How does a small helical protein hold on to a surface where hydrophobic side chains lie among carboxylates? The site considered here, on bacterial GDP-mannose pyrophosphatase, offers isoleucine-rich strands, a loop bearing aromatic rings and prolines, and a scattering of acidic residues. A binder has to cover the nonpolar parts while leaving each polar group either a partner or access to water.

The target sequence is: MKKQIGPWTRLTSDLKYENPWIQVFHEGVITPGNTEGIYGRVHFKGTAVGIVPVDNEGNTWLVGQYRYTLDEYSWEIPMGGCPHGEEPIDTAHRELSEETGLTANIMIEIQKLHTSNSITDEAGYVFLATDLTEGDMQLEATEDITVKKLPLDDAIEWAMSGRITDAVSVAALLKIAVLRKNDEFWPQVP

The starting design, a 92-residue minibinder, is: SLLFAAPLILLLNLILRQPGNMRNAARTLEQFRKAFDDKPFSVRSVKILIPLLRKVLAKSKDPKVRKVVRQLIAQAERKLPQVEREEARRRQ

Structure prediction before any mutation:
Amino acid sequence: MKKQIGPWTRLTSDLKYENPWIQVFHEGVITPGNTEGIYGRVHFKGTAVGIVPVDNEGNTWLVGQYRYTLDEYSWEIPMGGCPHGEEPIDTAHRELSEETGLTANIMIEIQKLHTSNSITDEAGYVFLATDLTEGDMQLEATEDITVKKLPLDDAIEWAMSGRITDAVSVAALLKIAVLRKNDEFWPQVP
Amino acid sequence: SLLFAAPLILLLNLILRQPGNMRNAARTLEQFRKAFDDKPFSVRSVKILIPLLRKVLAKSKDPKVRKVVRQLIAQAERKLPQVEREEARRRQ
Repeated sequence: MKKQIGPWTRLTSDLKYENPWIQVFHEGVITPGNTEGIYGRVHFKGTAVGIVPVDNEGNTWLVGQYRYTLDEYSWEIPMGGCPHGEEPIDTAHRELSEETGLTANIMIEIQKLHTSNSITDEAGYVFLATDLTEGDMQLEATEDITVKKLPLDDAIEWAMSGRITDAVSVAALLKIAVLRKNDEFWPQVP
Repeated sequence: SLLFAAPLILLLNLILRQPGNMRNAARTLEQFRKAFDDKPFSVRSVKILIPLLRKVLAKSKDPKVRKVVRQLIAQAERKLPQVEREEARRRQ
């Protein structure tokens, strides 16, 4: 059965692979240029949630871990998956606490993004977390995760210099940098 | 100072620019309402907040957002003379 998707027409859709996190489809389409084509589509069963915690002294927290898909160590903002049926803001609280031990009394969504919209529908939500209380981490014993507290300015520089390459992390840190320089959004004298 | 006024100012500006994207706006504003009276402010920050809150009230059609914003306006208006007196004393 044909389905119109904006200027595209989906002719066929075959599920080729599935695991707990994704479905991969091979689809026959008519392109906006009115030609027959193929589209490989990855559906994500959940969404990404990233958190930038900021304390009263201008510090933030990053999480370091070895990333299987990259075969590299990666520094990122605290982050986790939001399953269906959970609100991203609730995921933000949970993941922040689990990875860093931080509780935030203020959690503000500052950005929605799509991670790679030509191949996947994966969305990401970025939160600013303030009014922080330190508590016990609840890390599972399975991940080699390192938590680093550092000045927010240094984390932003890591995003600027390419030391951080995770798209959600880079977007989050650079948005904060832009917001902080705009007196409308972030007055320098509270 | 970064603890409270700046994040609230940020939230209000995000609401004004992206009203359809703030599905948790009332819940987030309620966080600020509950804590407002116990937090320190400067005169400048309260004077920035009051007109921003009034802009959000004028533009929002969400009754939950409108209710919390009205409460925040009342809180900010009560806070202003208090912080003005405090800053005047420090200059002596």

At the start, the binder's first helix lays L10 and L14 against a patch formed by target I110, L179, F185 and W186. Its second helix covers target I106 and I108, while binder R17, R23, R27 and K39 pair with acidic side chains. All structures here are computed rather than measured, as is every verdict on whether binding rises, falls or stays put. Each mutant is made from the running best and compared with it, and substitutions are always in the binder.

The S42→F mutant and the running best, here the starting design, are predicted to bind about equally. The serine, in a loop, hydrogen-bonds to the backbone of target P190, whereas the phenylalanine rests against that proline. Elsewhere, binder N24 gains hydrogen bonds while binder Q31 and K39 lose their contacts, so gains and losses may cancel. The serine stays.

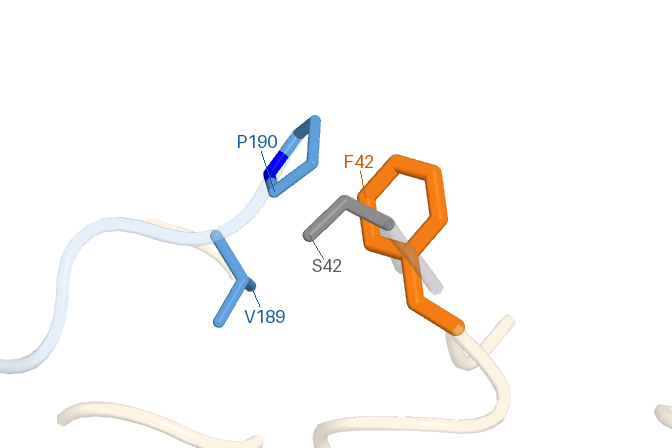
S42→F beside target V189 and P190, with the old side chain in gray, the new one in orange and target residues in blue. Dashes in these pictures mark polar contacts in a single prediction; the text goes by what most predictions agree on, which may be fewer bonds.

Applied to this binder, S1→D is predicted to be roughly neutral for binding. The terminal serine has no lasting contact with the target, and the aspartate only grazes target N56. A charge at the end of a chain can remain in water, which may be why it matters so little. It is not adopted.

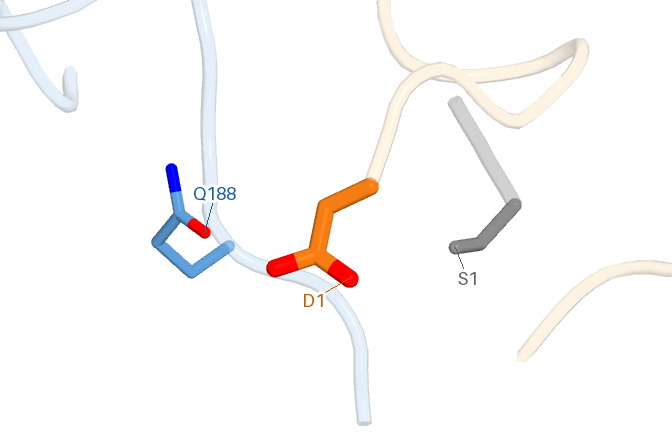
S1→D near target Q188, with the old binder laid onto the new pose.

Under L3→S/L14→I/R23→Q/K39→V, predicted affinity for the target drops sharply. Beforehand, binder L3 touches target N56, binder L14 lies against target I110 and F185, and the two basic residues form salt bridges with target E87 and D131. The mutant cannot be placed on the target with confidence, so there are no new contacts to read. Removing both charges while altering two leucines is plausibly costly, but no single substitution can be blamed, and none is kept.

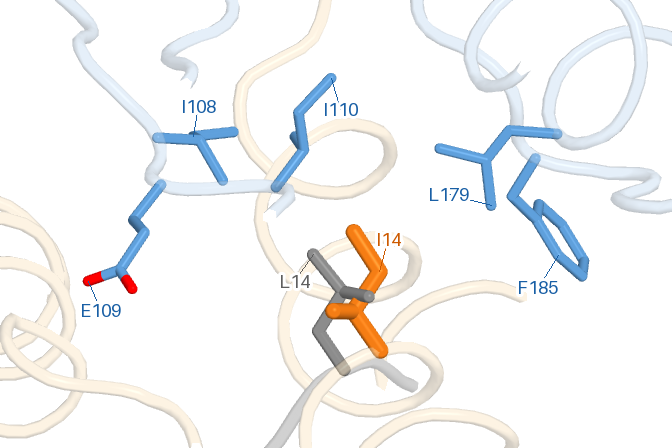
L14→I with target I108, E109, I110, L179 and F185.

As a result of N24→Y, the binder gains predicted affinity. The asparagine, in the loop before the second helix, touches only target I89. The tyrosine spreads across target E87, P88, I89 and F127 and hydrogen-bonds to E87, while its backbone bonds to target E109. Neighbouring binder R23 also gains a hydrogen bond to target Y125. A broad ring with a polar tip seems well matched to this partly oily, partly acidic surface, and Y24 is carried forward.

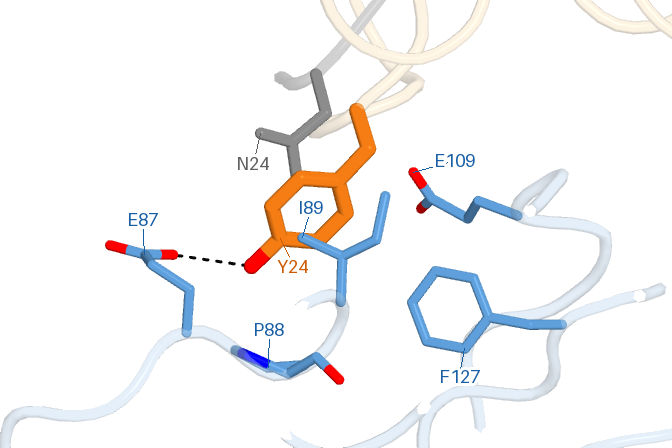
N24→Y among target E87, P88, I89, E109 and F127.

In terms of modelled binding, L3→F is neither a clear gain nor a clear loss. Near the start of the first helix, the leucine sits against target N56, which the phenylalanine hardly reaches. This polar loop probably offers a larger hydrophobic group little to bury against. The leucine remains.

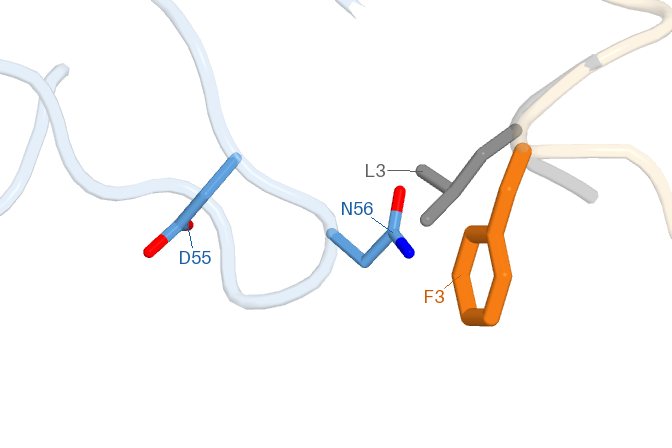
L3→F next to target D55 and N56.

What L10→M/N13→I/L14→F/R17→N produces is much weaker predicted binding. All four positions line the first helix. The new methionine meets target I108, I110, L128 and W186, giving up the leucine's contacts with L179 and F185, and the phenylalanine adds target L179 to its position's partners.

Hydrophobic contact therefore persists, but polar contacts suffer. Binder I13 cannot make the asparagine's hydrogen bond to the backbone of target E184, and binder R23 switches its salt bridge from target E87 to E109. The short N17 also scarcely reaches target F185. Poorer fit and the lost hydrogen bond may both contribute, and the set is dropped.

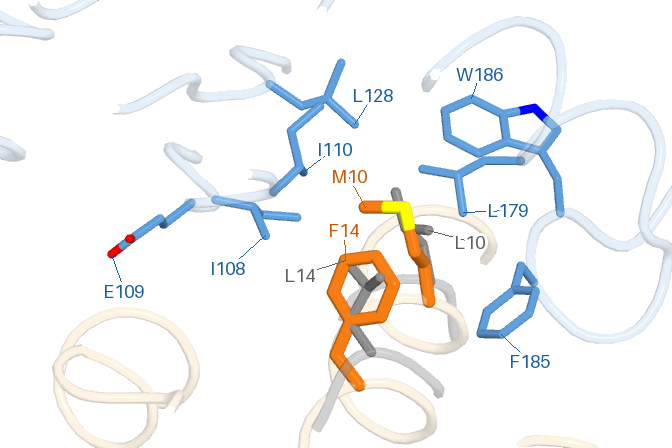
L10→M and L14→F with target I108, I110, L128, L179, F185 and W186.

Set against the running best, the A6→R mutant is predicted to bind tighter. The alanine, on the first helix, only brushes target F185 and P187. The arginine lies along target W186 and P187 and hydrogen-bonds to the backbone of P187, although binder S42 loses its bond to target P190. The likely advantage is that arginine supplies both a nonpolar stem for the rings and a donor for a backbone carbonyl. R6 joins the running best.

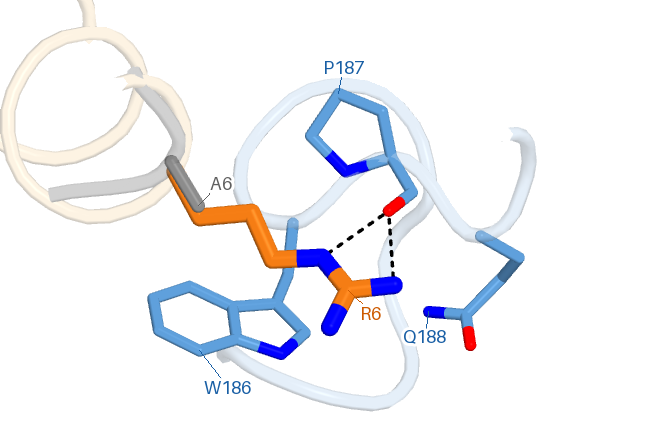
A6→R alongside target W186, P187 and Q188.

Applied to this binder, L10→Y is predicted to be highly detrimental to binding. The tyrosine retains the leucine's partners, target L179, F185 and W186, and adds target I110 and L128, so the contacts alone do not explain the loss. The ring may crowd the pocket, or its hydroxyl may be buried without a partner. Touching more residues need not mean fitting better, and L10 is retained.

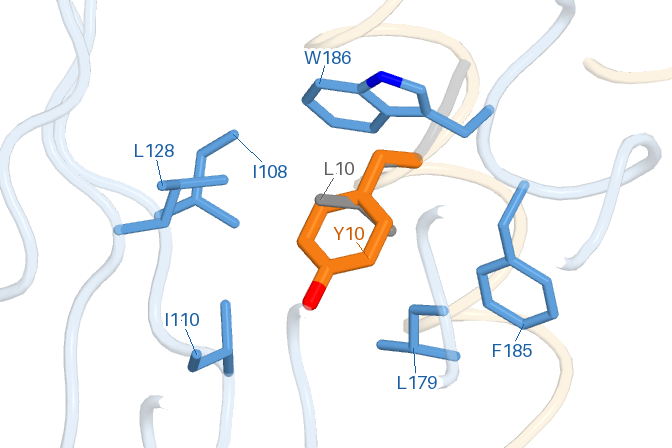
L10→Y amid target I108, I110, L128, L179, F185 and W186.

Under V69→A, computed affinity holds about steady. This position is on the fourth helix, where neither side chain keeps any contact with the target. Binder R6 and M22 pick up contacts with target Q188 and E109, respectively, to no evident effect. The running best is unchanged.

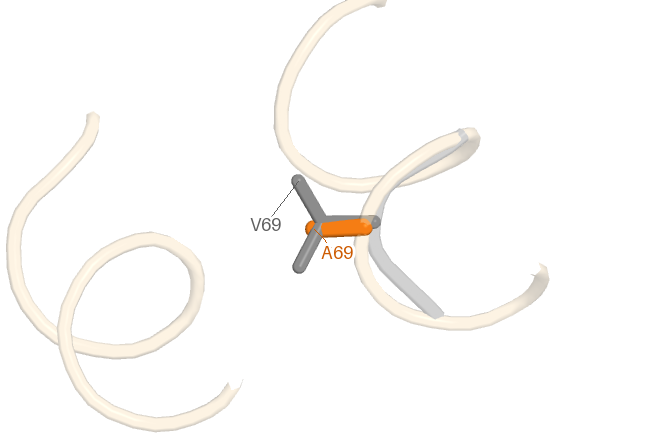
V69→A, with no target residue close enough to be drawn.

As a result of F32→I, little predicted affinity is gained or lost. On the second helix, the phenylalanine spans target I106 and I108, whereas the smaller isoleucine reaches only I106. A few contacts shift elsewhere. An aliphatic group apparently covers enough of this strand to stand in for the ring, but it brings no advantage, so F32 stays.

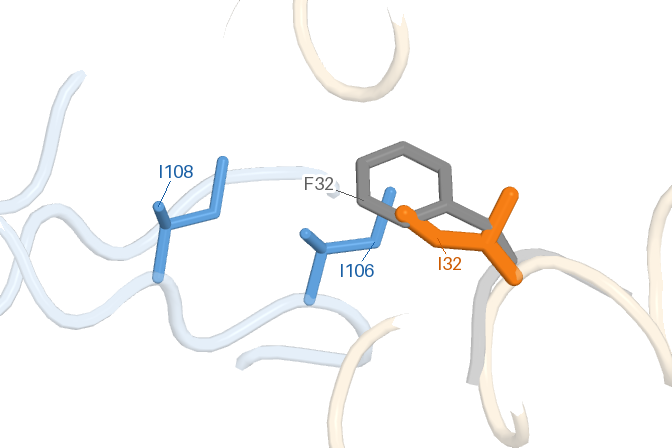
F32→I against target I106 and I108.

In terms of predicted binding, Y24→F/R27→M/Q31→E/I48→M is a long step backward. Binder F24 still covers the tyrosine's patch but has no hydroxyl to offer target E87. The methionine at 27 keeps contact with target I89 and forfeits the salt bridge to target D90. Binder E31 loses the glutamine's hold on target I106 and the backbone of M107, while position 48 still touches target P187.

The common thread is lost polar pairing, perhaps made worse by a more negative binder facing an acidic surface. The individual costs cannot be separated, and all four are discarded.

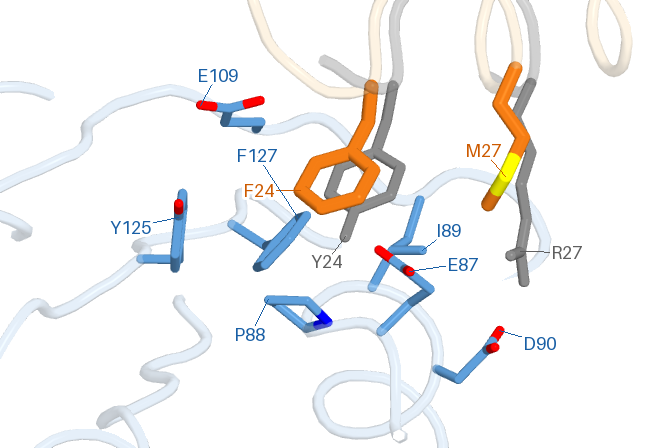
Y24→F and R27→M with target E87, P88, I89, D90, E109, Y125 and F127.

What N13→I/R23→F/K39→W/R44→M produces is far weaker modelled binding. The binder loses its hydrogen bond from position 13 to the backbone of target E184, its salt bridges to target E87 and D131, and the contact of position 44 with target P190. The new phenylalanine does settle against target K112 and Y125, but the tryptophan merely skims target I106, and the whole pose shifts. The polar residues may together help fix the binder's position, and they are all retained.

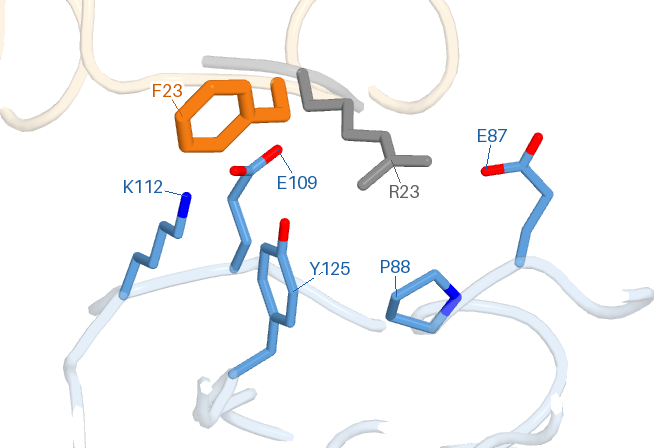
R23→F near target E87, P88, E109, K112 and Y125.

Compared with the running best, the M22→Y mutant is expected to bind tighter. In the loop between the first two helices, the methionine makes only glancing contact with target E109, while the tyrosine hydrogen-bonds to that residue's backbone. Binder R23 also gains a salt bridge to E109 and gives up its hydrogen bond to target Y125. The benefit may thus come from the loop as a whole engaging the strand more closely. Y22 is carried forward.

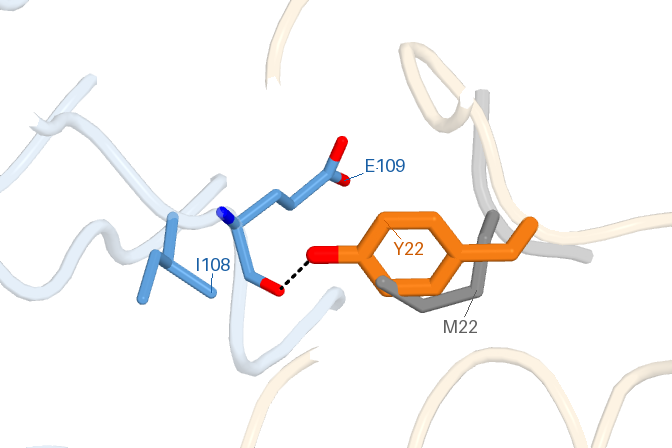
M22→Y beside target I108 and E109.

Applied to this binder, R17→K is predicted to be about neutral for binding. Both side chains reach from the first helix to target F185, but only arginine forms the salt bridge with target E184. That bridge seems to be worth little, as is common for ion pairs exposed to water. The arginine is left in place.

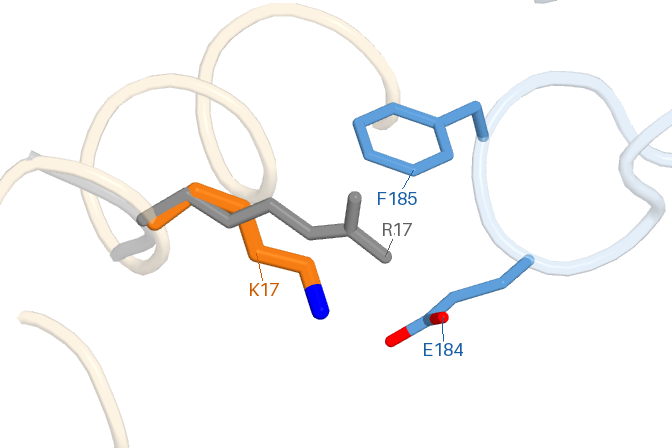
R17→K with target E184 and F185.

Under P7→M/Q18→Y/A25→P/S42→T, predicted affinity goes up. On the first helix, the proline touches target T130 and W186, and the methionine keeps both while extending to target I108 and L128. Binder Y18 and T42 come just within reach of target F185 and P190, respectively, and binder P25, like the alanine before it, has no steady partner. Binder L3 meanwhile moves from target N56 to V54 and T130.

A flexible nonpolar chain filling space at position 7 is an attractive explanation, but no mutant isolates it, and removing one proline while adding another may also affect the helices. All four substitutions enter the running best.

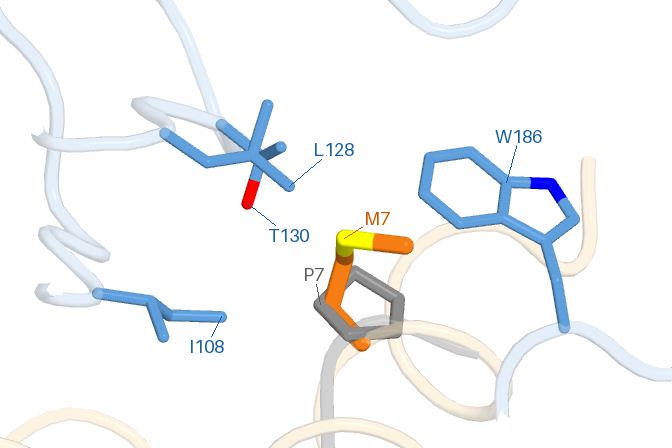
P7→M among target I108, L128, T130 and W186.

As a result of Y24→L, predicted affinity is lost. The leucine only brushes target E87 and I89, without the tyrosine's hydrogen bond to E87 or its contact with target F127. Nearby, binder R23 and T28 lose hydrogen bonds to the target strand. Since asparagine also does less well here, the position appears to reward a large ring more than polarity or hydrophobicity alone. Y24 stays.

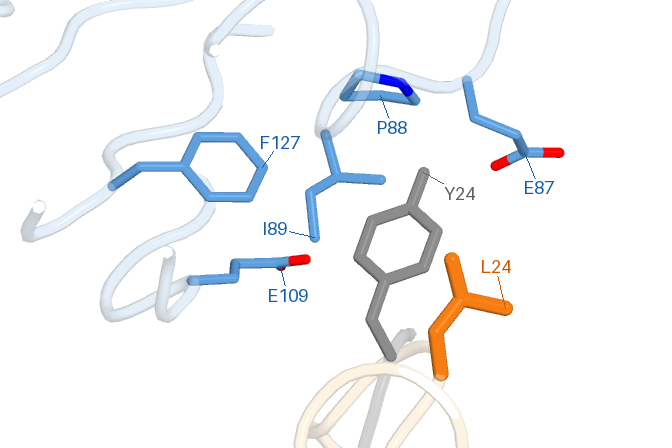
Y24→L with target E87, P88, I89, E109 and F127.

In terms of computed binding, L10→E is a large step backward. Where the leucine nestles against target L179, F185 and W186, the glutamate retains only a faint contact with L179, and binder R6 loses its hydrogen bond to target P187. Taking a carboxylate out of water is expensive, and this nonpolar pocket presumably offers nothing in return. The substitution is rejected.

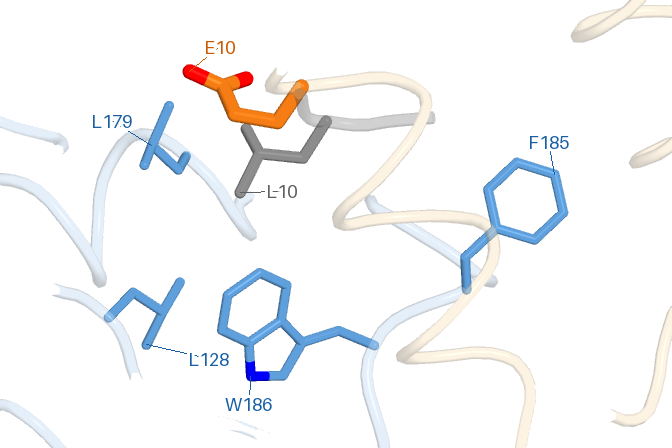
L10→E facing target L128, L179, F185 and W186.

The best design overall carries A6→R/P7→M/Q18→Y/M22→Y/N24→Y/A25→P/S42→T. It is predicted to bind far better than the starting design, and its interface is modelled with confidence.

Its sequence is: SLLFARMLILLLNLILRYPGNYRYPARTLEQFRKAFDDKPFTVRSVKILIPLLRKVLAKSKDPKVRKVVRQLIAQAERKLPQVEREEARRRQ

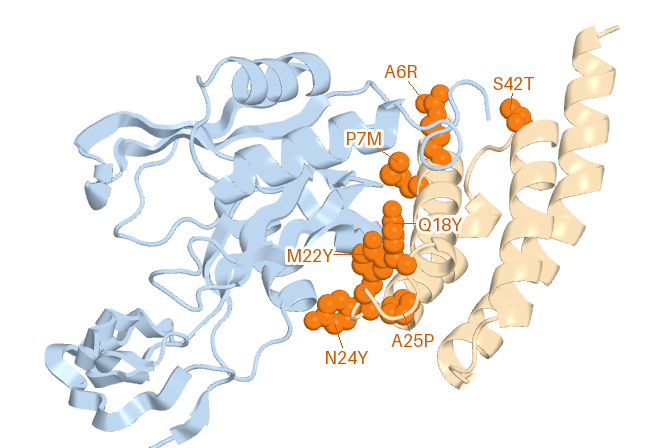
The final complex, with the target in pale blue, the binder in pale orange and side chains that differ from the start as orange spheres.

What does this target want from a binder? The predictions favor a hydrophobic centre of the right shape. Binder position 10 does best with leucine, among the residues tried, against target L179, F185 and W186. It is flanked by L14 and by M7, whose support comes only from a combined mutant. At position 32, either phenylalanine or isoleucine serves to cover target I106.

Around that centre, the predictions favor side chains that can both pack and hydrogen-bond. The clearest cases are arginine at 6 along the target's proline-rich loop, tyrosine at 24 over target E87, I89 and F127, and tyrosine at 22. In the final model, Y22 lies against target E109 and I110 without its earlier hydrogen bond, so its value may not depend on that bond. Binder N13, R23, R27, Q31 and K39 supply further polar pairings and appear worth keeping, though each is replaced only in company with other residues.

The things to avoid, by these predictions, are a negative charge or a bulky polar ring at 10, a smaller side chain at 24, and wholesale exchange of paired polar residues for hydrophobic ones. The single substitutions tried at 1, 3, 17, 42 and 69 make little predicted difference.